A glutamine on one helix of the target, a pyrin domain-containing protein from Percomorphaceae, offers a polar amide right beside a run of leucines and alanine. Together with a second stretch rich in charged side chains, that helix forms the site for the nanobody we follow here.

Target sequence: LGASSDSTCRIMLNRLGSEDLKTFQRFLSLRTDPISVSRLEAADRTRTVDLMVQKYHAEGAKEVTEEILRKMSYNQLAAALNKS

Starting nanobody: QVQLQESGGGLVQPGGSLRLSCAASGFISSNVIMGWFRQAPGKEREFVAASQSSLGLTNYADSVKGRFTISTDNAKNTVYLQMNSLNSGDTAVYYCAALELFGGGLFTGDGFLYWGQGTQVTVSS

Predicted starting complex, target first:
């Protein structure tokens, strides 16, 4: 239960396809307080969550996850507008 | 055939509130981003707010953060825009938009972008 923020991160990342996970990981590596590309390169969803919790702690990992997913959602909408 | 129908626009005094609604039908995919754009006379259409229903995530333009709230009623396939603390800069035609996505991931793949007919919001003293 102390993992409710951790569980939220796992639930959200489990909904990503493999290409979405790679995009998510790229955003993690581009943050001002990044997780390095080398640590993420072979990471699955579980390992990615573990790395986020290790670096940002449980609540921080949730906040970072939501921030990145918001950016990805906006980017998808913006890309569709440019094609139309 | 996807249809989006806006309602709730009107004339309001500065500082006032309005609630816009957009009723949607015809989506095949469960992966839809719904949102609001606005266009003032002589200006380009600009982003206001969007909701990614699958993840419960929302985005807002900086100019409306803290004043506008997007929400959804999934049982009615309806998205709302609650607009508070309105000022003259909010005067515009507000358009409901929906991006219906088809692909393996939530953000991967192409989609189809649909627009409503627009509803006028006018803020005047």
């Amino acid at each position: 239960l102390g993992a409710s923020s951790d569980s939220t991160c796992r639930i959200m990342l489990n909904r990503l396809g493999s290409e979405d996970l790679k995009t998510f990981q790229r955003f993690l590596s581009l943050r001002t307080d990044p997780i390095s590309v080398s640590r993420l390169e072979a990471a699955d969803r579980t390992r990615t969550v573990d790395l986020m919790v290790q670096k940002y702690h449980a609540e921080g990992a949730k906040e970072v996850t939501e921030e990145i997913l918001r950016k990805m959602s906006y980017n998808q909408l913006a890309a569709a507008l440019n094609k139309s | 055939q996807v249809q989006l129908q806006e309602s709730g626009g009107g004339l309001v005094q500065p500082g006032g509130s309005l609630r816009l609604s957009c009723a949607a039908s015809g989506f095949i995919s469960s992966n839809v981003i719904m949102g609001w754009f606005r266009q003032a006379p002589g200006k380009e259409r600009e982003f206001v707010a969007a909701s990614q229903s699958s993840l419960g995530l929302t985005n807002y333009a900086d100019s409306v953060k803290g004043r506008f709230t997007i929400s959804t009623d999934n049982a009615k396939n309806t998205v709302y825009l609650q607009m508070n603390s309105l000022n003259s800069g909010d005067t515009a035609v507000y358009y409901c938009a929906a991006l219906e996505l088809f692909g393996g991931g939530l953000f991967t793949g192409d989609g189809f972008l649909y627009w409503g007919q627009g509803t006028q919001v006018t803020v005047s003293s």

Every structure and outcome below is predicted by computation, and none has been measured. Residues are numbered sequentially along each chain, with no antibody numbering scheme.

The glutamine is Q76. At the start, the nanobody's CDR3 surrounds it with L99, L101 and F107, while CDR2 lies against the target's R15, L69 and R70. Framework residues F37, F47 and W115 cover the target's Y74, L77 and L81. Each mutant is built from, and compared with, the best design so far, which we call the reference. All mutations are in the nanobody.

F102P, in CDR3, ranks about the same as the starting design. Neither phenylalanine nor proline keeps a steady contact with the target here, which may be why so different a side chain is tolerated. The binder's I33 picks up a contact with the target's S73, but the reference stays as it is.

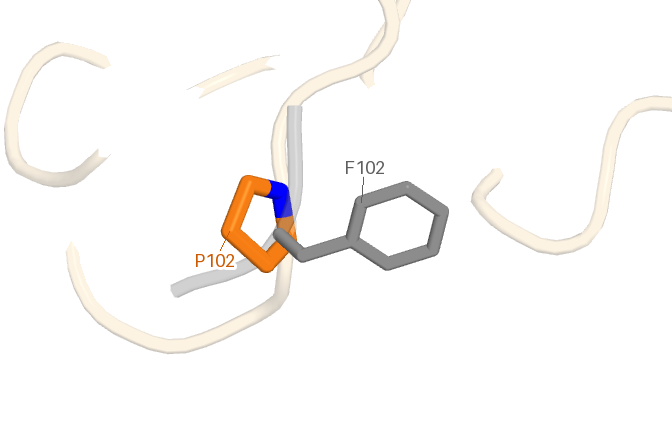
F102P, with the old side chain in gray and the new one in orange; target residues, blue in close-ups, are too distant to appear here. Here and below, any dashes link polar atoms that lie close in one sampled model; some don't hold up in repeat predictions, and the text doesn't count them.

With L99G, predicted affinity is far lower. The leucine rests against the target's Q76, L77 and A80, and with glycine the nanobody has no reliable placement on the target. Removing the side chain probably leaves a hydrophobic gap, and it may loosen the base of CDR3 too.

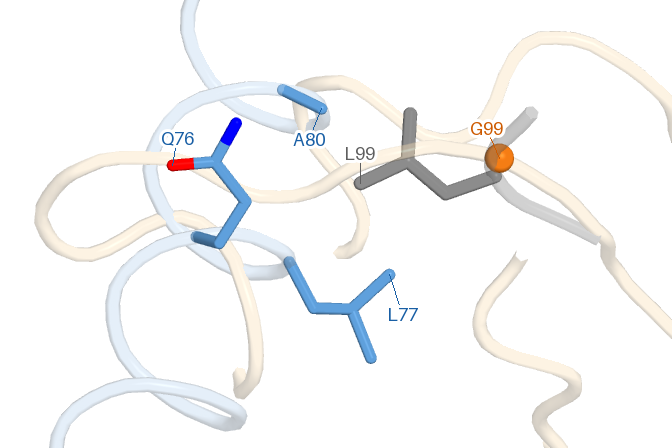
L99G beside the target's Q76, L77 and A80.

Q52R, in CDR2, ranks far better and becomes the reference. The glutamine only grazes the target's S73, whereas arginine donates a hydrogen bond to Q76. The backbone of the binder's L106 also gains a bond to Q76, although T108 loses its side-chain bond to the target's D20. Arginine's length seems to be what brings a donor within reach of the Q76 amide.

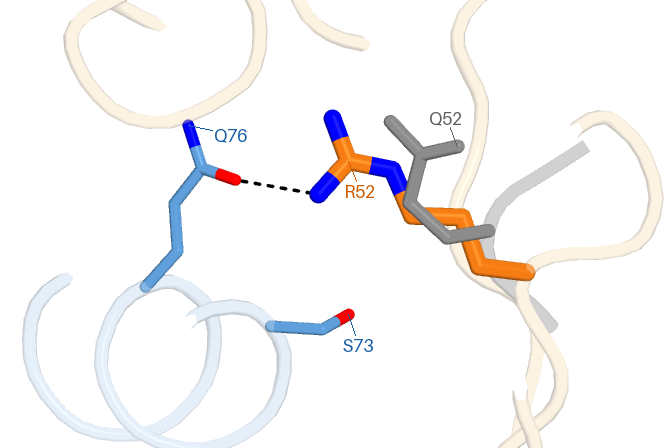
Q52R with the target's S73 and Q76.

R52S+L101G ranks far worse. Both original side chains meet the target's Q76, the arginine through its hydrogen bond and the CDR3 leucine through packing. Shortening them together leaves no convincing complex, so we cannot say how much each loss matters.

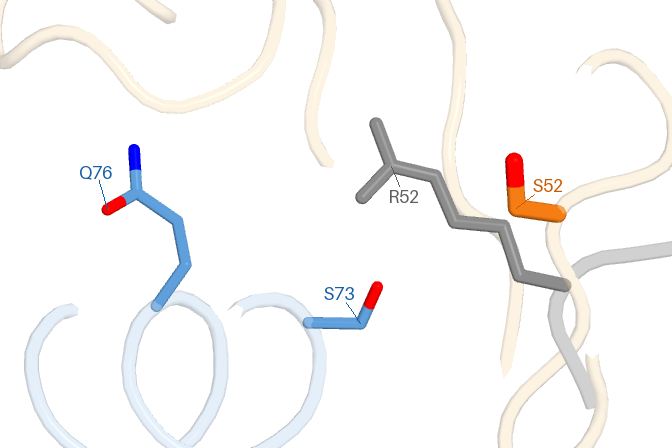
R52S near S73 and Q76 of the target.

Predicted affinity is far lower for the CDR3 pair L106A+F107I. In the reference, L106 leans on the target's R15, F107 nestles among L16, D20, L69, M72 and S73, and both backbones bond to D20 and Q76. The mutant's binding position is uncertain. Smaller side chains plausibly fail to fill the space that holds this loop in place.

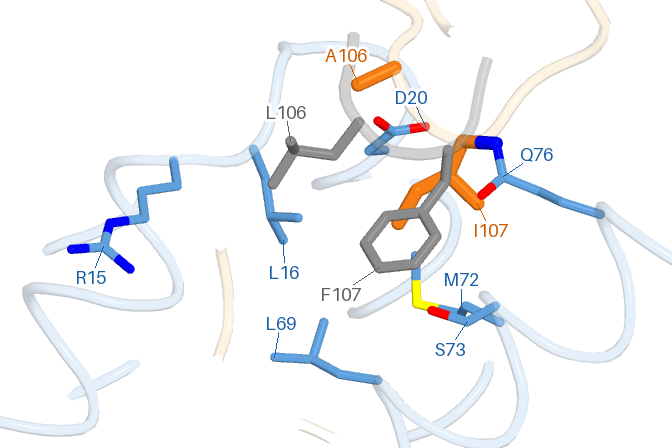
L106A+F107I among the target's R15, L16, D20, L69, M72, S73 and Q76.

The triple mutant R52G+T108S+F112K ranks far worse. Glycine gives up the arginine's bond to the target's Q76, L106 loses its own bond there, and F47 leaves the target's L77. In CDR3, S108 bonds to the target's D20, which threonine only brushes, and position 112 has no lasting contact either way. New packing by I33 and L113 on the target's L77 and A80 does not compensate. The missing arginine is the likeliest cause, though it is not isolated here.

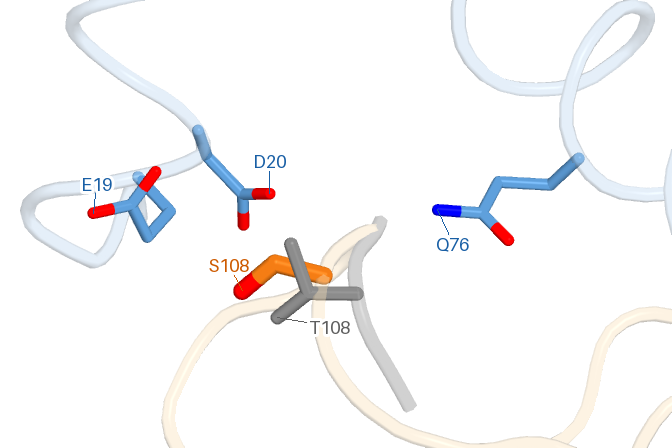
T108S with the target's E19, D20 and Q76.

R52Y on its own gives far lower predicted affinity. Tyrosine merely skims the target's S73, much as the original glutamine does, and the bonds from positions 52 and 106 to Q76 disappear. Bulk and a hydroxyl are apparently no substitute for arginine's flexible reach and guanidinium tip.

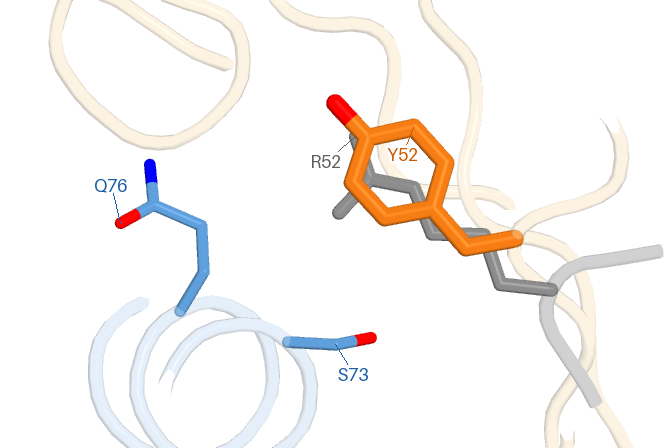
R52Y alongside the target's S73 and Q76.

R52T+L55P+L99F ranks far worse, with no well-defined complex. It removes the arginine's bond to the target's Q76, puts a rigid proline where CDR2 lightly touches M12 and R15, and sets a large ring where leucine fits against Q76, L77 and A80. Any of these could contribute.

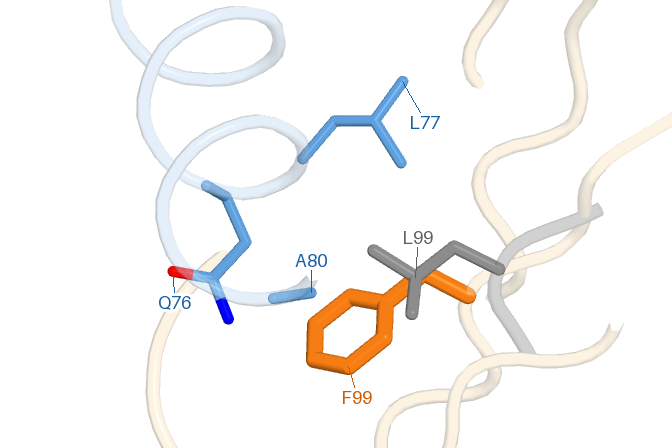
L99F with Q76, L77 and A80 of the target.

Predicted affinity is higher with I28T+S53R+S54K, and all three mutations carry forward. None of the new residues, in CDR1 or CDR2, holds a steady target contact, and of the old ones only S54 even brushes the target, at R15. The gains are next door: R52 now packs against and bonds to the target's S73, and L55 settles on R15, while L106 loses its bond to Q76. A small shift of CDR2 is possible, but the contacts do not reveal which mutation is responsible.

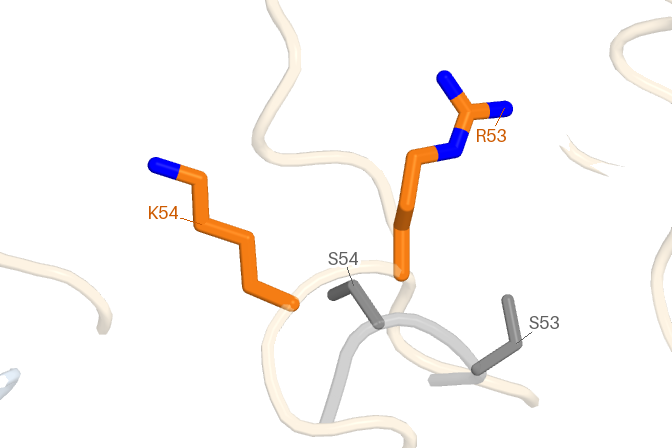
S53R+S54K, with no target residue near enough to be drawn.

L55F+G105N ranks better and takes over as the reference. In CDR2, phenylalanine spans the target's R15 and L69, where leucine rests on R15 alone. In CDR3, a glycine that hardly meets the target's D20 becomes an asparagine that lies against G17 and E19 and bonds to the backbone of S18, E19 and D20. Those residues begin a helix, where exposed backbone NH groups suit an asparagine's oxygen. The binder's G104, L106 and T108 also gain backbone bonds, to G17, Q76 and D20 respectively. Both mutations look useful, but the credit belongs to the pair.

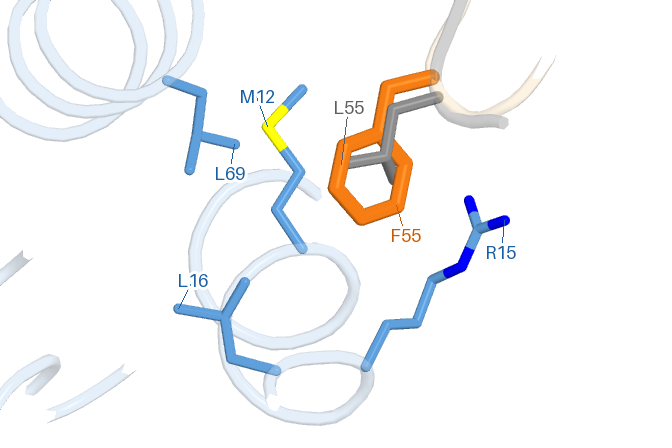
L55F with the target's M12, R15, L16 and L69.

For F55S+T58A, predicted affinity is far lower. Serine loses the ring's packing on the target's R15 and L69, and the bond between G104 and the target's G17 goes too. Alanine at 58 keeps the backbone bond to the target's R70, so the lost ring is the more likely explanation.

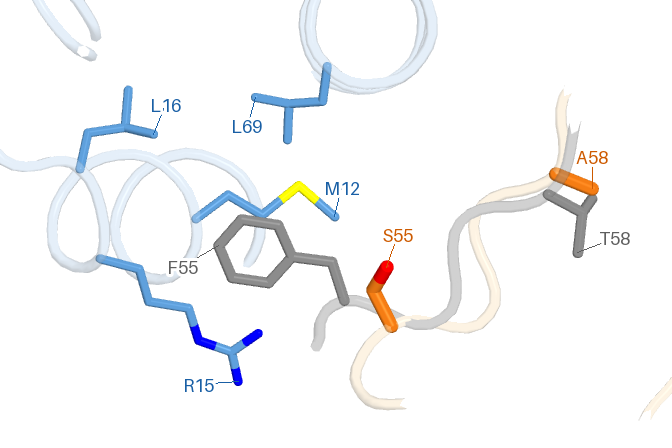
F55S+T58A, shown with M12, R15, L16 and L69 of the target.

N59D+L99S ranks far worse and cannot be placed with confidence. In CDR2, N59 bonds to the backbone of the target's R70, and aspartate would lack the amide's hydrogen-bond donor. Serine at 99 is small and polar where leucine covers the target's Q76, L77 and A80, a loss that recalls L99G.

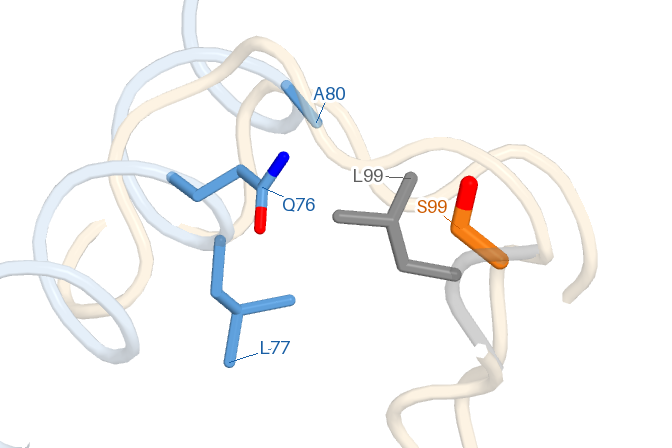
L99S next to the target's Q76, L77 and A80.

Combining L99R+L101F+T108S in CDR3 makes predicted affinity far lower. In the reference, both leucines meet the target's Q76, while T108 touches E19 and T23 and bonds to D20. There is no dependable structure of the mutant complex to inspect, but a charge at 99 facing the target's nonpolar L77 and A80 is a reasonable suspect.

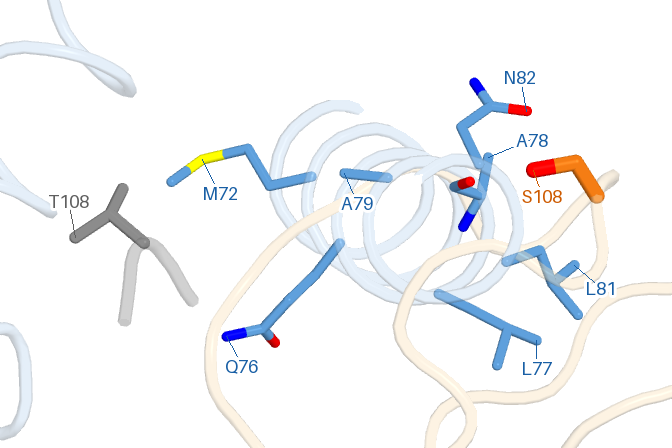
T108S, drawn with target residues including M72, Q76, L77 and L81.

G109H ranks worse. The backbone of this CDR3 glycine bonds to the target's Q76, whereas histidine makes no lasting contact. G104 also loses its bond to the target's G17, and T108 comes away from T23. Glycine may permit a loop shape that a larger residue disturbs.

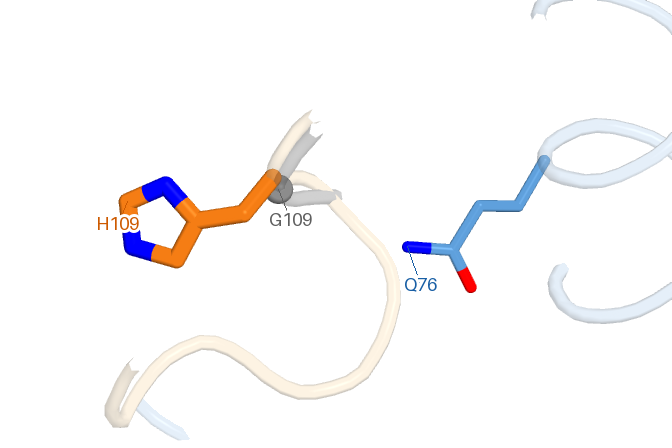
G109H and the target's Q76.

Predicted affinity is far lower after F107G, and no clear binding arrangement emerges. This mutation isolates the ring that sits among the target's L16, D20, L69, M72 and S73. Glycine could in principle make the same backbone bonds to D20 and Q76, so the side chain is probably the anchor that positions them.

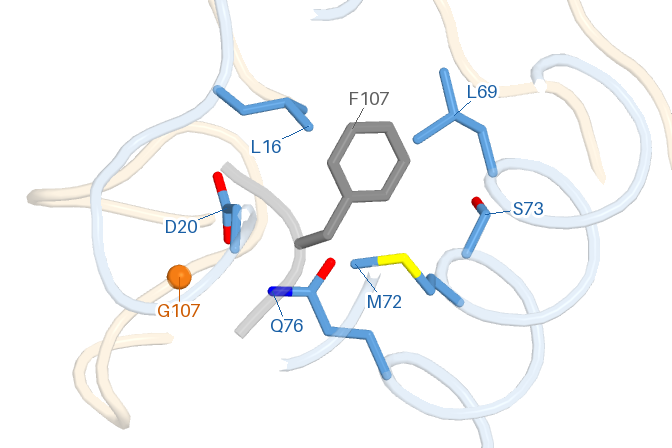
F107G amid the target's L16, D20, L69, M72, S73 and Q76.

F55K+D110Y ranks far worse, with the nanobody's position unresolved. Lysine replaces the ring on the target's R15 and L69, bringing a positive charge toward an arginine. Tyrosine removes the salt bridge between CDR3's D110 and the target's K83. Either change could be costly.

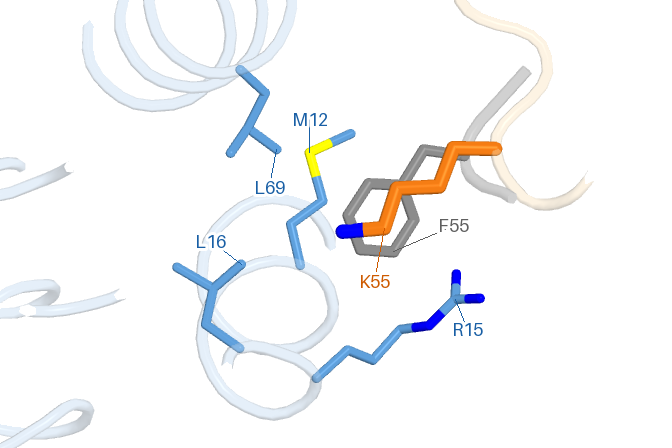
F55K near the target's M12, R15, L16 and L69.

K54L+L57V+L106Q has lower predicted affinity. L54 replaces a like-charge approach to the target's R15 with a backbone bond, and V57 keeps the contact with L69 while adding R70. Q106 retains the backbone bonds to D20 and Q76 and also reaches the backbone of R15. These all look like gains, so the contacts do not explain the result.

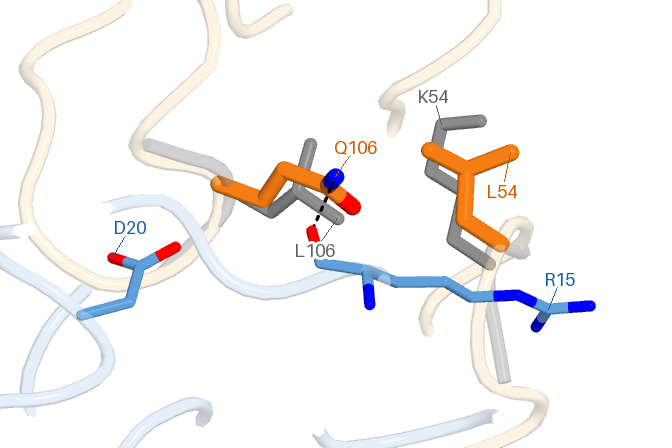
K54L+L106Q with the target's R15 and D20.

The pair L57R+L99Q ranks far worse and yields no trustworthy complex. L57 lies on the target's L69, and L99 on Q76, L77 and A80. Both mutations put polar groups against largely hydrophobic surface, where shedding water would probably bring little in return.

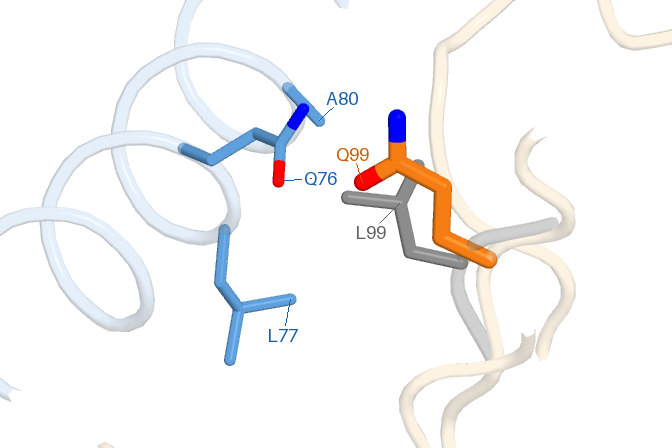
L99Q beside Q76, L77 and A80 of the target.

With R52A+N105G, predicted affinity is far lower. Alanine only grazes the target's S73, where arginine bonds to S73 and Q76, and glycine surrenders the asparagine's hold on the backbone from S18 to D20. Nearby, G104, L106 and T108 lose their contacts with G17, Q76 and T23 respectively, though L113 gains one with A80. The spread of losses suggests that one or both side chains help organize CDR3.

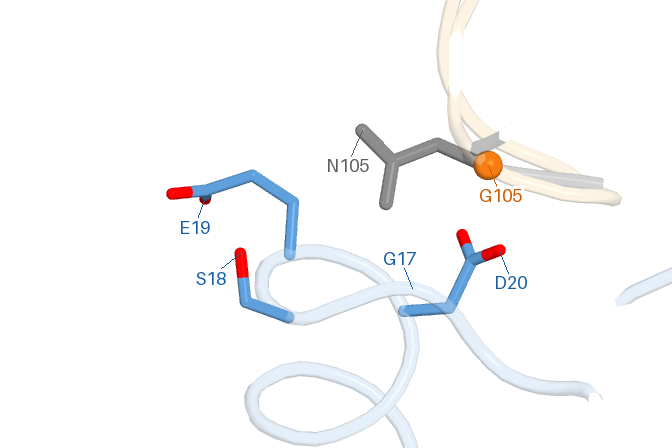
N105G with the target's G17, S18, E19 and D20.

The best design overall is therefore I28T+Q52R+S53R+S54K+L55F+G105N. It ranks far better than the starting nanobody, and its interface is predicted with confidence.

Final nanobody: QVQLQESGGGLVQPGGSLRLSCAASGFTSSNVIMGWFRQAPGKEREFVAASRRKFGLTNYADSVKGRFTISTDNAKNTVYLQMNSLNSGDTAVYYCAALELFGGNLFTGDGFLYWGQGTQVTVSS

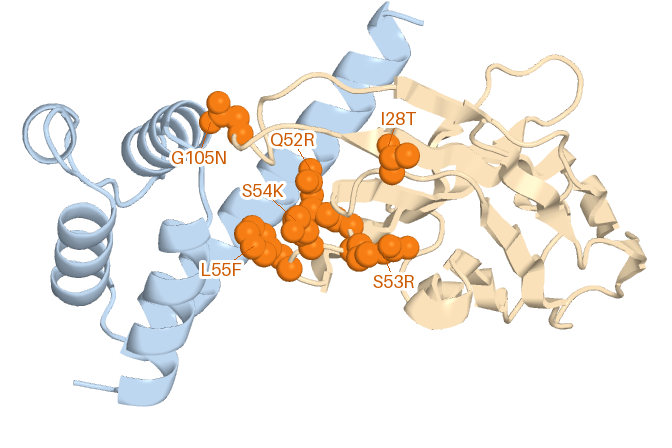
The final complex, with the target in pale blue, the nanobody in pale orange and the side chains that differ from the start as orange spheres.

The predictions favor a binder that surrounds the target's Q76 with hydrogen bonds and anchors them with hydrophobic packing. The clearest evidence, from single mutations, is for arginine at 52 to reach Q76 and S73, leucine at 99 against L77 and A80, phenylalanine at 107 among L16, L69 and M72, and glycine at 109, where the backbone approaches Q76. Supported only in combination are an aromatic ring at 55, across the target's R15 and L69, and asparagine at 105, at the start of the helix bearing D20. The best design also keeps its framework packing on the target's Y74, L77 and L81, which is untested, and the salt bridge from D110 to K83.

The predictions disfavor replacing the binder's R52, stripping the side chain from 99 or 107, or putting histidine at 109. Every mutant that alters L99, or puts a polar residue at 55, ranks far worse, although most carry other mutations as well. Extra contacts alone do not guarantee higher predicted affinity: the favored designs keep the hydrophobic anchors intact and add polar side chains that reach a specific partner.